# Recognizing a DUF1127 protein with an antibody Fv

One aspartate stands out in this site on a DUF1127 domain-containing protein from Rhodobacterales. It sits in a helix, and both chains of the starting antibody Fv form hydrogen bonds with it.

Target sequence: MAYANDIRTVAPASTGSFGGVFKTVAERYARYRVYRETVAELSGLSDRDLSDLGLSRASIRAVAHTAAYGG

Starting Fv: VH: QVQLVQSGAEVKKPGSSVKVSCKASGGTFGDLSVHWVRQAPGQGLEWIGRIVYFYDTTNYNQKFKGRATITADKSTSTAYMELSSLRSEDTAVYYCARALLLPSLSFDYWGQGTLVTVSS VL: QIQLTQSPSSLSASVGDRVTITCSASSSVSLLYWYQQKPGKAPKAWIYYTSKLQSGVPSRFSGSGSGTDYTLTISSLQPEDFATYYCQQTGYRLLTFGGGTKVEIK

The predicted pose of the binder on its target:
């Protein structure tokens, strides 16, 4: 989760408040980034690499969803 | 930061069993698999086996043929490794380790190690 | 199961030296990793996917290789690089480590 807290494009939204709404948006964006990055990383592996790691290509999105939103 | 905290050192007699625990503290976010690795005094790293949480599937090094059992309790974020029929050559430090975003990443988080001493 | 043979098993070098460690696999691998371990401590992830440095690893470290032959290189050895380095692979759902290379600094 190297980039879970990297929200550079969101932090300077407007001249408005950075209160609770901005924190909530930032948190949701960070989890979405984890999801996307996990899908991208696992999708770049061969079927053999996935199998060696105990996964299948069919499970990538479910695993990524658990990594981002589970727990 | 996730930390892996292992159970304390154990002294065992030959023929007995040991069960080492590994608790993830600070959350289980991205904890998709747990591996067990041991290191005998002055020796290299030896993989024992793993559990993949998503499927609850395990894989073992054949060397530990039927002696090692790896389990997990998701509700407590704790993995376990039990090694039976202990011998003196099983004396080692036992580590748990996990990778975030699954095995596409290396073992980023290791427990502190548990010394298991097998002596008569 | 794929065996990993590291060479040398140990070496001694001076600060500033270029150090190369090899890892040879008994059959082709693709997910090759390196770990650094200091005495009395758990291993640390060092290099993943053959050549990518873990966060916080100094740029004097590099990894390369493909198929069966892989290397870890330290371009200019520093005192803090005293450690044992292990390669690791995951082929056939069975992980193996190399025997380790102990780097001692004169």
């Amino acid at each position: 989760m190297a980039y879970a807290n990297d929200i550079r494009t969101v932090a300077p939204a407007s001249t408005g408040s950075f209160g609770g709404v901005f924190k909530t948006v930032a948190e949701r964006y960070a989890r979405y980034r984890v999801y996307r990055e996990t899908v991208a990383e696992l999708s770049g592996l061969s079927d053999r690499d996935l199998s060696d790691l105990g996964l299948s290509r069919a499970s990538i999105r479910a695993v990524a969803h658990t990594a981002a939103y589970g727990g | 930061q996730v930390q892996l905290v292992q159970s304390g050192a154990e002294v065992k007699k030959p023929g007995s069993s040991v069960k080492v625990s590994c608790k993830a503290s600070g959350g289980t976010f991205g904890d998709l698999s747990v591996h067990w690795v041991r290191q005998a005094p002055g020796q290299g790293l030896e993989w024992i086996g793993r559990i993949v949480y998503f499927y609850d599937t395990t894989n073992y090094n054949q060397k530990f043929k039927g002696r090692a059992t790896i389990t997990a309790d998701k509700s407590t974020s704790t993995a376990y490794m039990e090694l039976s029929s202990l011998r003196s050559e099983d004396t080692a430090v036992y580590y748990c380790a996990r990778a975030l975003l699954l095995p596409s990443l290396s073992f980023d988080y290791w427990g502190q190690g548990t010394l298991v001493t097998v002596s008569s | 199961q794929i065996q990993l043979t590291q060479s040398p098993s140990s070496l001694s070098a001076s600060v500033g030296d270029r150090v190369t460690i090899t890892c040879s696999a008994s059959s082709s691998v693709s997910l090759l990793y390196w770990y650094q371990q200091k005495p009395g401590k758990a291993p640390k992830a060092w290099i993943y996917y053959t050549s990518k440095l873990q966060s916080g690893v100094p740029s004097r470290f590099s990894g390369s290789g493909s198929g069966t032959d892989y290397t870890l290189t330290i371009s200019s050895l520093q005192p803090e690089d005293f450690a044992t380095y292990y390669c690791q692979q995951t082929g056939y759902r069975l992980l193996t480590f190399g025997g380790g290379t102990k780097v001692e600094i004169k």

Every structure and effect here is computed rather than measured, each effect resting on a score for the predicted interface. Residues are numbered sequentially along each chain, not by an antibody scheme.

The aspartate is target Asp52. Heavy Arg50 hydrogen-bonds to its backbone, the backbone of light Tyr92 bonds to it, and light Arg93 lies against it. Elsewhere, light Leu31 covers target Asp49 and Leu53, heavy Phe54 meets target Ala62 and Val63, and heavy Leu101 rests on target Thr38. Each variant is made from, and compared with, the baseline, meaning the best design so far.

## Heavy V52I/Y55D

In CDR-H2, heavy Val52 grazes target Leu53 and Gly54, while heavy Tyr55 rests on target Leu55 and hydrogen-bonds to Ser59. Changing them to isoleucine and aspartate leaves the score about level, and the baseline stands.

The pose shifts, bringing heavy Ile52 against target Gly54 and heavy Leu101 against target Ala67, but the aspartate finds no steady partner. A gain and a loss may be cancelling.

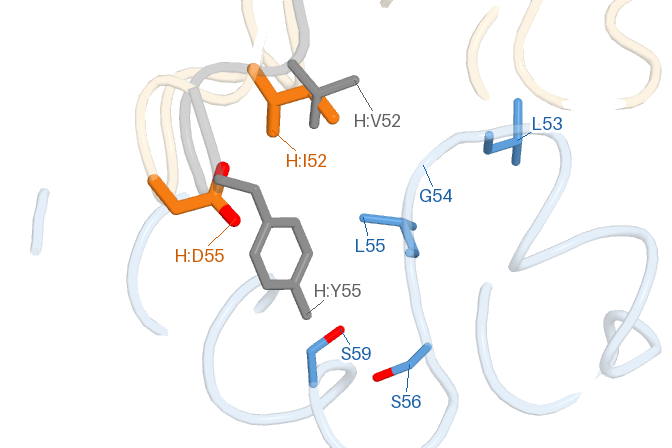
Heavy V52I/Y55D near target Gly54, Leu55 and Ser59, with old side chains gray, new ones orange and target residues blue. In every panel, a dashed line is a polar contact in that particular model; some don't hold up in repeat predictions, and the text doesn't count them.

## Heavy L32Y with light L31Y/G91L

Three side chains grow. Heavy Leu32 in CDR-H1 brushes target Ala67, light Leu31 in CDR-L1 covers target Asp49 and Leu53, and light Gly91 in CDR-L3 just reaches target Asp52.

The combination is expected to hurt and is dropped. No reliable pose emerges, so crowding is only a guess, and no single mutation can be blamed.

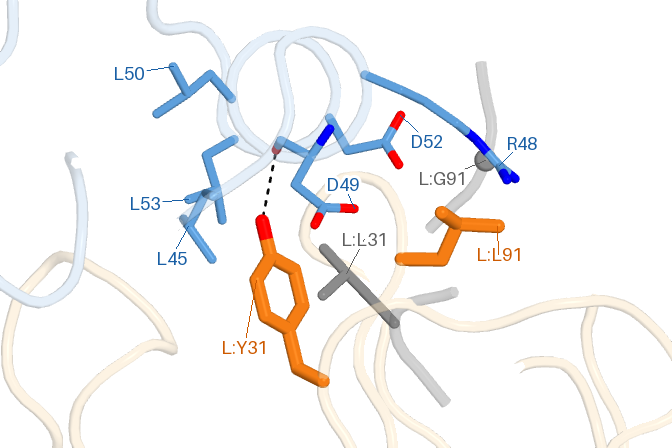
Light L31Y/G91L near target Asp49, Asp52 and Leu53.

## Heavy V52I

Heavy Val52, at the edge of target Leu53 and Gly54, now gains one carbon with no other change. This variant is superior by the score and becomes the baseline.

Heavy Ile52 settles on target Gly54, whose lack of a side chain probably leaves room for the extra bulk. As the pose adjusts, heavy Tyr55 bonds to the backbone of target Ser56, heavy Leu101 reaches target Ala67, and light Arg93 forms a backbone-to-backbone hydrogen bond with target Asp52. The comparison suggests that Y55D offset this benefit in the first variant.

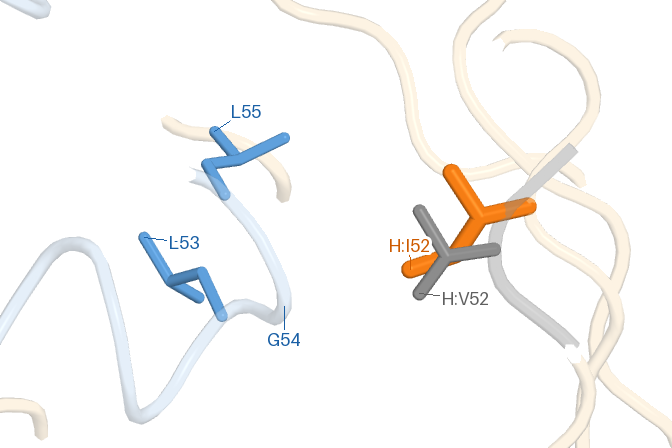
Heavy V52I beside target Leu53, Gly54 and Leu55.

## Heavy Y55D with light Y92N

Two tyrosines give way to small polar residues. Heavy Tyr55 lies against target Leu55 and Ser59 and hydrogen-bonds to Ser56 and Ser59. Light Tyr92 bonds through its backbone to target Asp52.

By the score the pair is inferior, and it is not kept. The complex cannot be modelled with confidence, though removing the well-connected heavy tyrosine is a plausible cost.

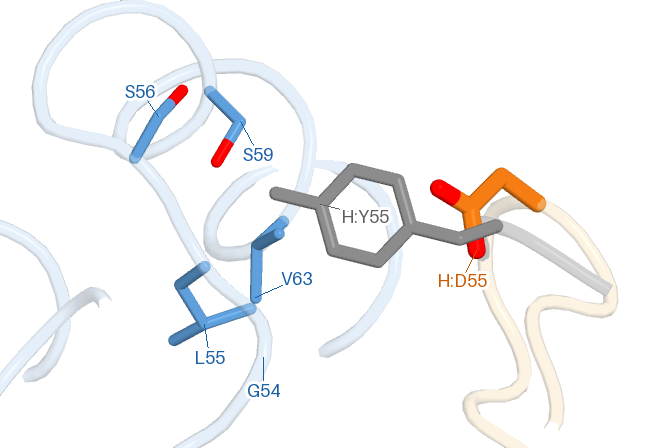
Heavy Y55D with target Leu55, Ser56 and Ser59.

## Light G91E

Light Gly91, in marginal contact with target Asp52, becomes glutamate. The mutation is expected to hurt, so glycine stays.

There is no dependable structure to inspect. Repulsion from target Asp49 and Asp52 is possible, but a shortage of space would also fit the earlier variant with leucine here.

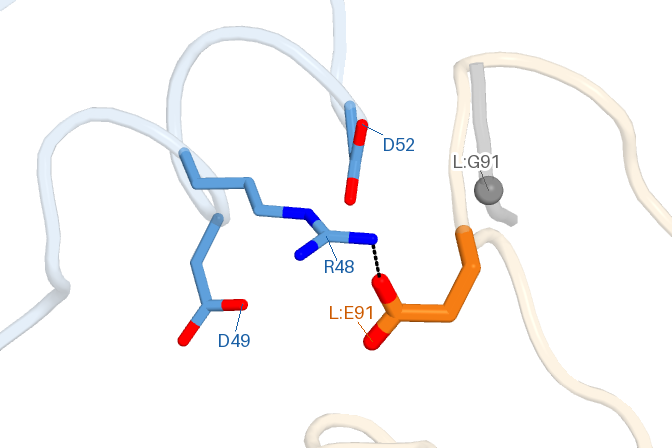
Light G91E near target Arg48, Asp49 and Asp52.

## Heavy F29D with light L31H

Heavy Phe29 in CDR-H1 leans on target Arg31, and light Leu31 on target Asp49 and Leu53. Replacing them with aspartate and histidine gives a variant that is inferior by the score and is set aside.

Its pose is uncertain. Both mutations remove nonpolar surface, and any attraction between the new aspartate and target Arg31 apparently does not compensate.

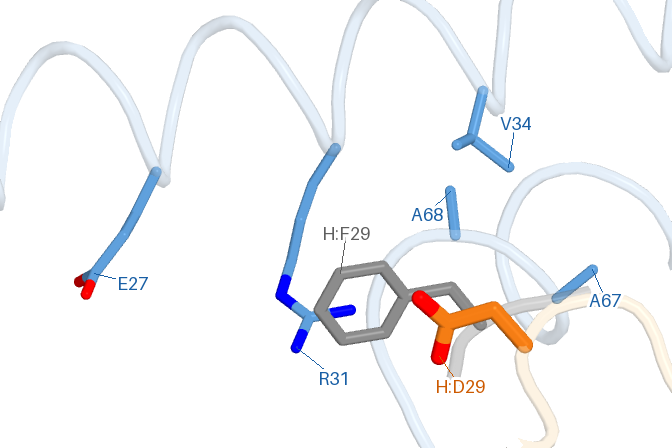
Heavy F29D with target Arg31, Val34 and Ala68.

## Light L32F/Y92N

Light Leu32 in CDR-L1, which has no steady target contact, becomes phenylalanine. Light Tyr92, whose backbone bonds to target Asp52, becomes asparagine. Together they are expected to help, and both enter the baseline.

Asparagine preserves the backbone bond, which evidently needs no aromatic ring. The phenylalanine makes no lasting contact, and light Thr90 loses its packing against target Leu53. These contacts do not explain the gain.

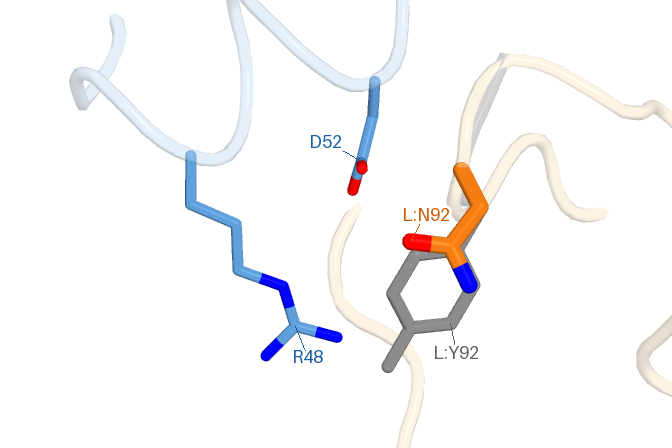
Light Y92N beside target Arg48 and Asp52.

## Heavy I52V/Y55D with light R93G

Heavy Ile52, resting on target Gly54, reverts to valine, and heavy Tyr55, engaged with target Leu55, Ser56 and Ser59, becomes aspartate. Glycine replaces light Arg93 in CDR-L3, which bonds to the backbones of target Ser51 and Asp52 and lies across Asp52 and Gly54.

The result is inferior by the score, leaving the baseline unchanged. No trustworthy pose is found. All three mutations strip side-chain atoms from one stretch of the interface, so their costs may add.

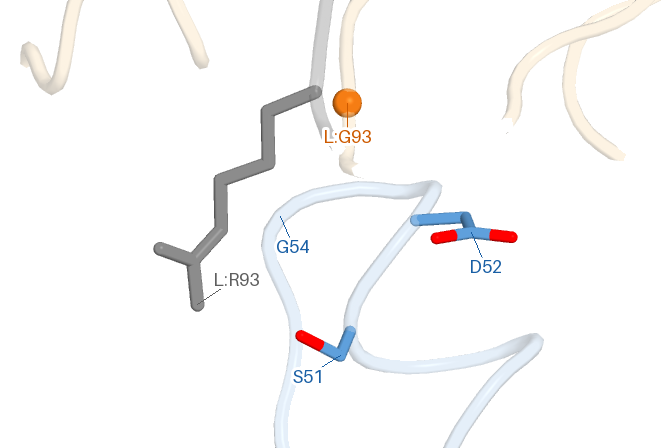
Light R93G with target Ser51, Asp52 and Gly54.

## Heavy D31A/A99Q/S104G

Heavy Asp31 in CDR-H1 skims target Ala67. In CDR-H3, heavy Ala99 has no steady contact and heavy Ser104 only brushes target Glu41. The triple mutation is expected to help and is carried forward.

Heavy Gly104 now bonds through its backbone to target Glu41, perhaps because glycine lets the loop turn more freely. Heavy Ala31 and Gln99 only graze target Ala67 and Leu53, respectively. Heavy Phe29 gains target Ala68, while heavy Tyr55 loses its packing on target Leu55 and its bond to Ser56. The credit cannot be divided among the three mutations.

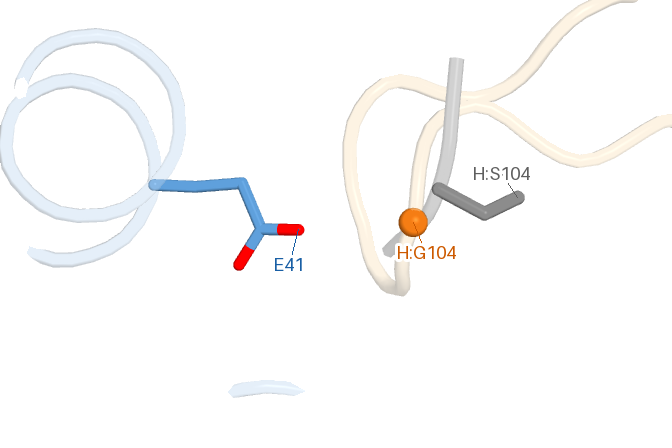
Heavy S104G beside target Glu41.

## Heavy F29I/G30D

Heavy Phe29 now nestles among target Ile7, Pro12, Val34 and Ala68, and heavy Gly30 shares a backbone-to-backbone hydrogen bond with target Ala67. With isoleucine and aspartate in their places, the variant is inferior by the score and is discarded.

The isoleucine holds no steady contact, and the aspartate merely skims target Ala67. In the shifted pose, heavy Tyr55 regains target Leu55, but light Ser28 loses its bond to target Arg48. The ring and the glycine probably seat CDR-H1 together.

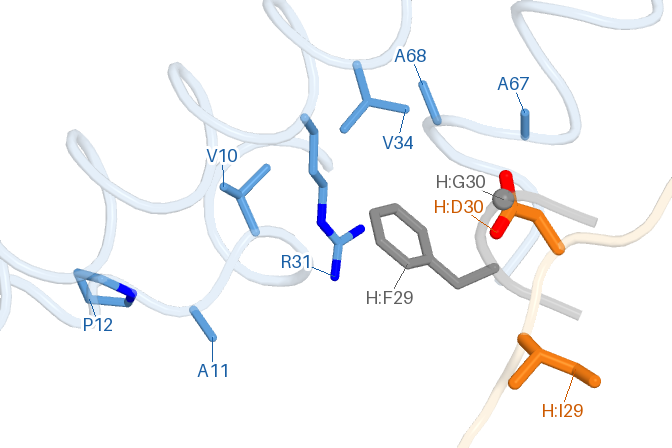
Heavy F29I/G30D near target Pro12, Val34, Ala67 and Ala68.

## Light R93G

Light Arg93 lies across target Asp52 and Gly54, its backbone bonded to that of Asp52. On its own, glycine here is expected to hurt, so arginine remains.

Only a faint contact with target Asp52 survives. Glycine could in principle make the same backbone bond, so its loss suggests that the long side chain helps hold the loop in position.

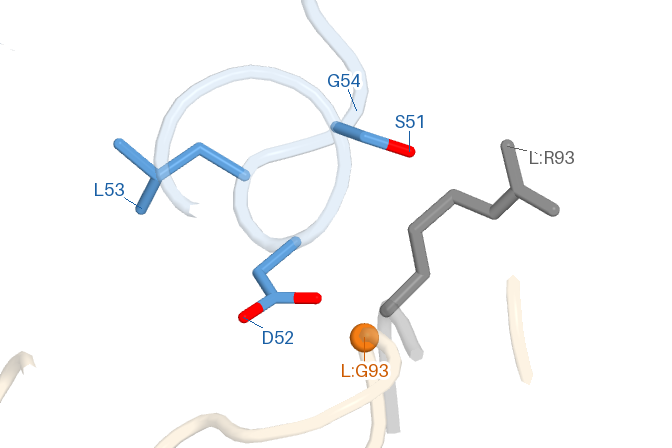
Light R93G beside target Ser51, Asp52, Leu53 and Gly54.

## Heavy G104S with light R93G

Heavy Gly104, bonded to target Glu41, returns to serine, while light Arg93, on target Asp52 and Gly54, again becomes glycine. The pair is inferior by the score, and neither mutation is retained.

Both positions lose their hydrogen bonds, and the pose moves. Heavy Phe29, Leu32 and Arg50 gain contacts with target Ala67, Leu53 and Asp52, respectively, but heavy Gly30 loses its bond to target Ala67 and light Tyr49 its packing on target Leu45. Because R93G is unfavorable alone, the serine's share is unclear.

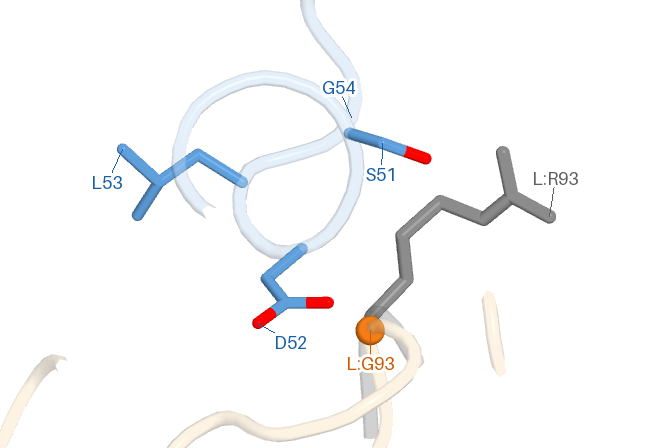
Light R93G and the target segment from Ser51 to Gly54.

## Heavy F107L

Heavy Phe107 in CDR-H3 has no steady contact with the target. Leucine in its place is superior by the score and joins the baseline.

The leucine makes no steady contact either, so the interface offers no explanation. An indirect effect on the loop's shape is conceivable.

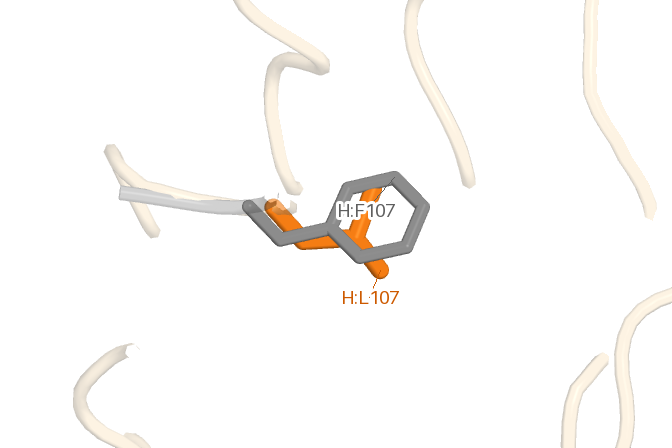
Heavy F107L, with no target residue near enough to draw.

## Heavy V34S/Y55D

Heavy Val34 in CDR-H1 has no stable target partner, and heavy Tyr55 by now retains only its hydrogen bond to target Ser59. Serine and aspartate at these positions are expected to help, and the variant becomes the baseline.

Neither new residue engages the target steadily, leaving the gain unexplained. The tyrosine may be cheaper to lose now that it does less, or V34S may outweigh its loss.

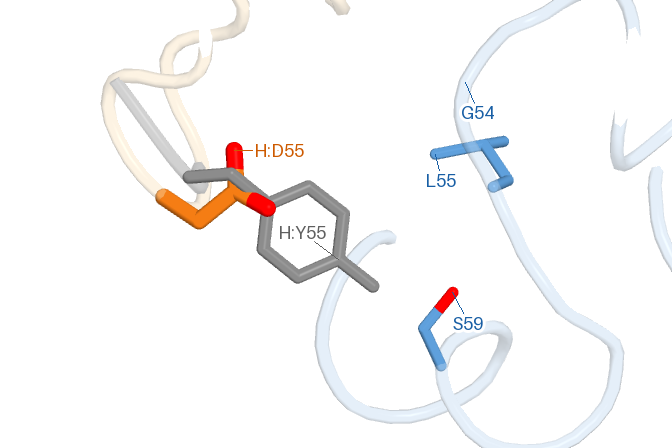
Heavy Y55D near target Gly54, Leu55 and Ser59.

## Heavy G30L with light T90A

Heavy Gly30, bonded backbone to backbone with target Ala67, becomes leucine. Light Thr90 in CDR-L3, lightly touching target Asp52 and Leu53, becomes alanine. This variant is far inferior by the score and is rejected.

The pose shifts and the backbone bond disappears. The leucine occupies target Val34 and Ala68, while heavy Phe29 loses both of these and target Arg31. Light Ala90 just grazes target Asp52. The leucine seems to win its contacts by displacing a more useful neighbor, although T90A may contribute.

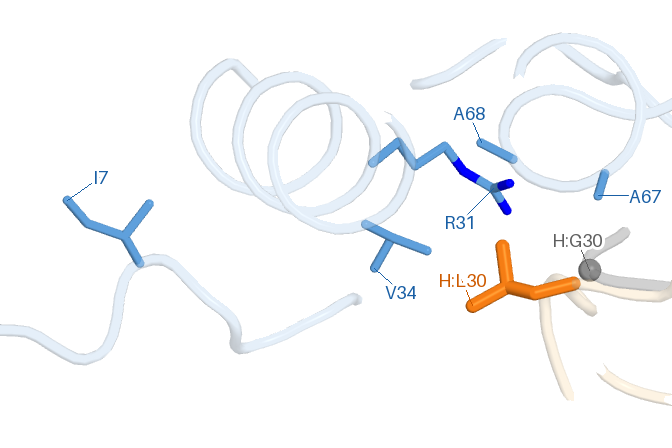
Heavy G30L among target Arg31, Val34, Ala67 and Ala68.

## Heavy A31K

Heavy Ala31, at the fringe of target Ala67, becomes lysine. The change is expected to hurt, and alanine is kept.

Lysine has the same slight contact, while heavy Phe29 loses target Ala68. Since aspartate also left this position in a favorable variant, a small, uncharged residue may suit the loop best.

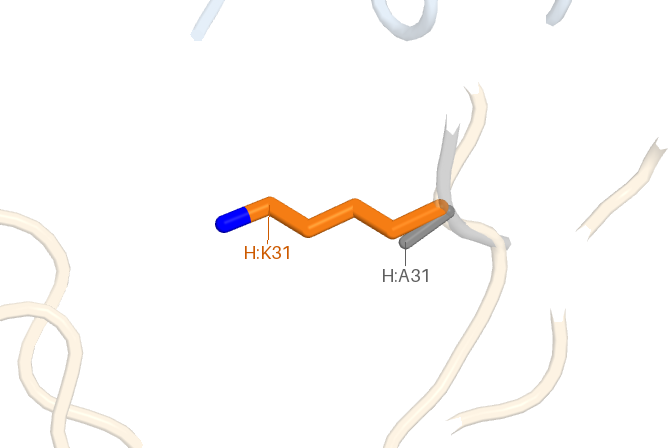
Heavy A31K, with no target residue within drawing range.

## What this target wants from a binder

The best design carries heavy D31A/V34S/V52I/Y55D/A99Q/S104G/F107L and light L32F/Y92N. It is far superior to the start by the score, and its interface is predicted with confidence.

Final Fv: VH: QVQLVQSGAEVKKPGSSVKVSCKASGGTFGALSSHWVRQAPGQGLEWIGRIIYFDDTTNYNQKFKGRATITADKSTSTAYMELSSLRSEDTAVYYCARQLLLPGLSLDYWGQGTLVTVSS VL: QIQLTQSPSSLSASVGDRVTITCSASSSVSLFYWYQQKPGKAPKAWIYYTSKLQSGVPSRFSGSGSGTDYTLTISSLQPEDFATYYCQQTGNRLLTFGGGTKVEIK

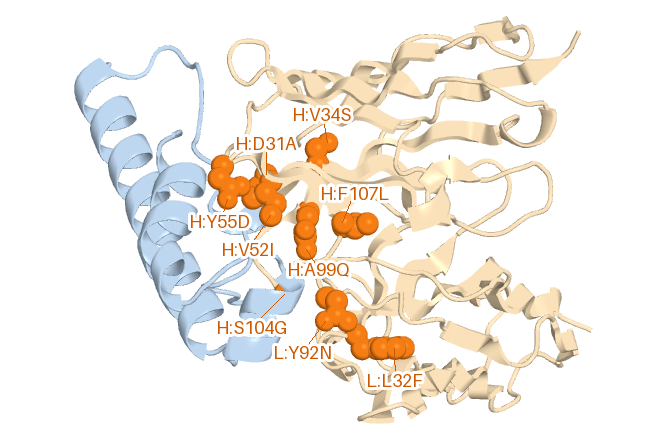
The final complex, with the target pale blue, the binder pale orange and side chains that differ from the start as orange spheres.

The predictions favor nonpolar side chains along the target's helices. Heavy Phe29 covers target Arg31, Val34 and Ala68, and heavy Phe54 covers target Ala62 and Val63. In CDR-H3, heavy Leu101 meets target Thr38, Leu42 and Val63, heavy Leu102 lies along target Glu37 and Glu41, and heavy Leu105 meets target Leu42 and Leu53. At the target's Gly54–Leu55 loop, heavy Leu32 covers the leucine, and isoleucine is favored over valine at heavy position 52, against the glycine.

The target's acidic residues are held by packing and hydrogen bonds, many from the binder's backbone. Light Asn92 and Arg93 bond to target Asp52, with arginine favored over glycine at position 93. Heavy Gly104 and light Tyr49 bond to target Glu41, while light Ser30 bonds to target Asp49 and light Leu31 lies against it.

The predictions also favor glycine at heavy position 30 and light position 91, and a small residue at heavy position 31. They argue against replacing heavy Phe29 or light Leu31, although the evidence for these two, as for heavy Gly30, comes from combined mutations. Added bulk is best avoided where it would displace an established contact or break a backbone bond.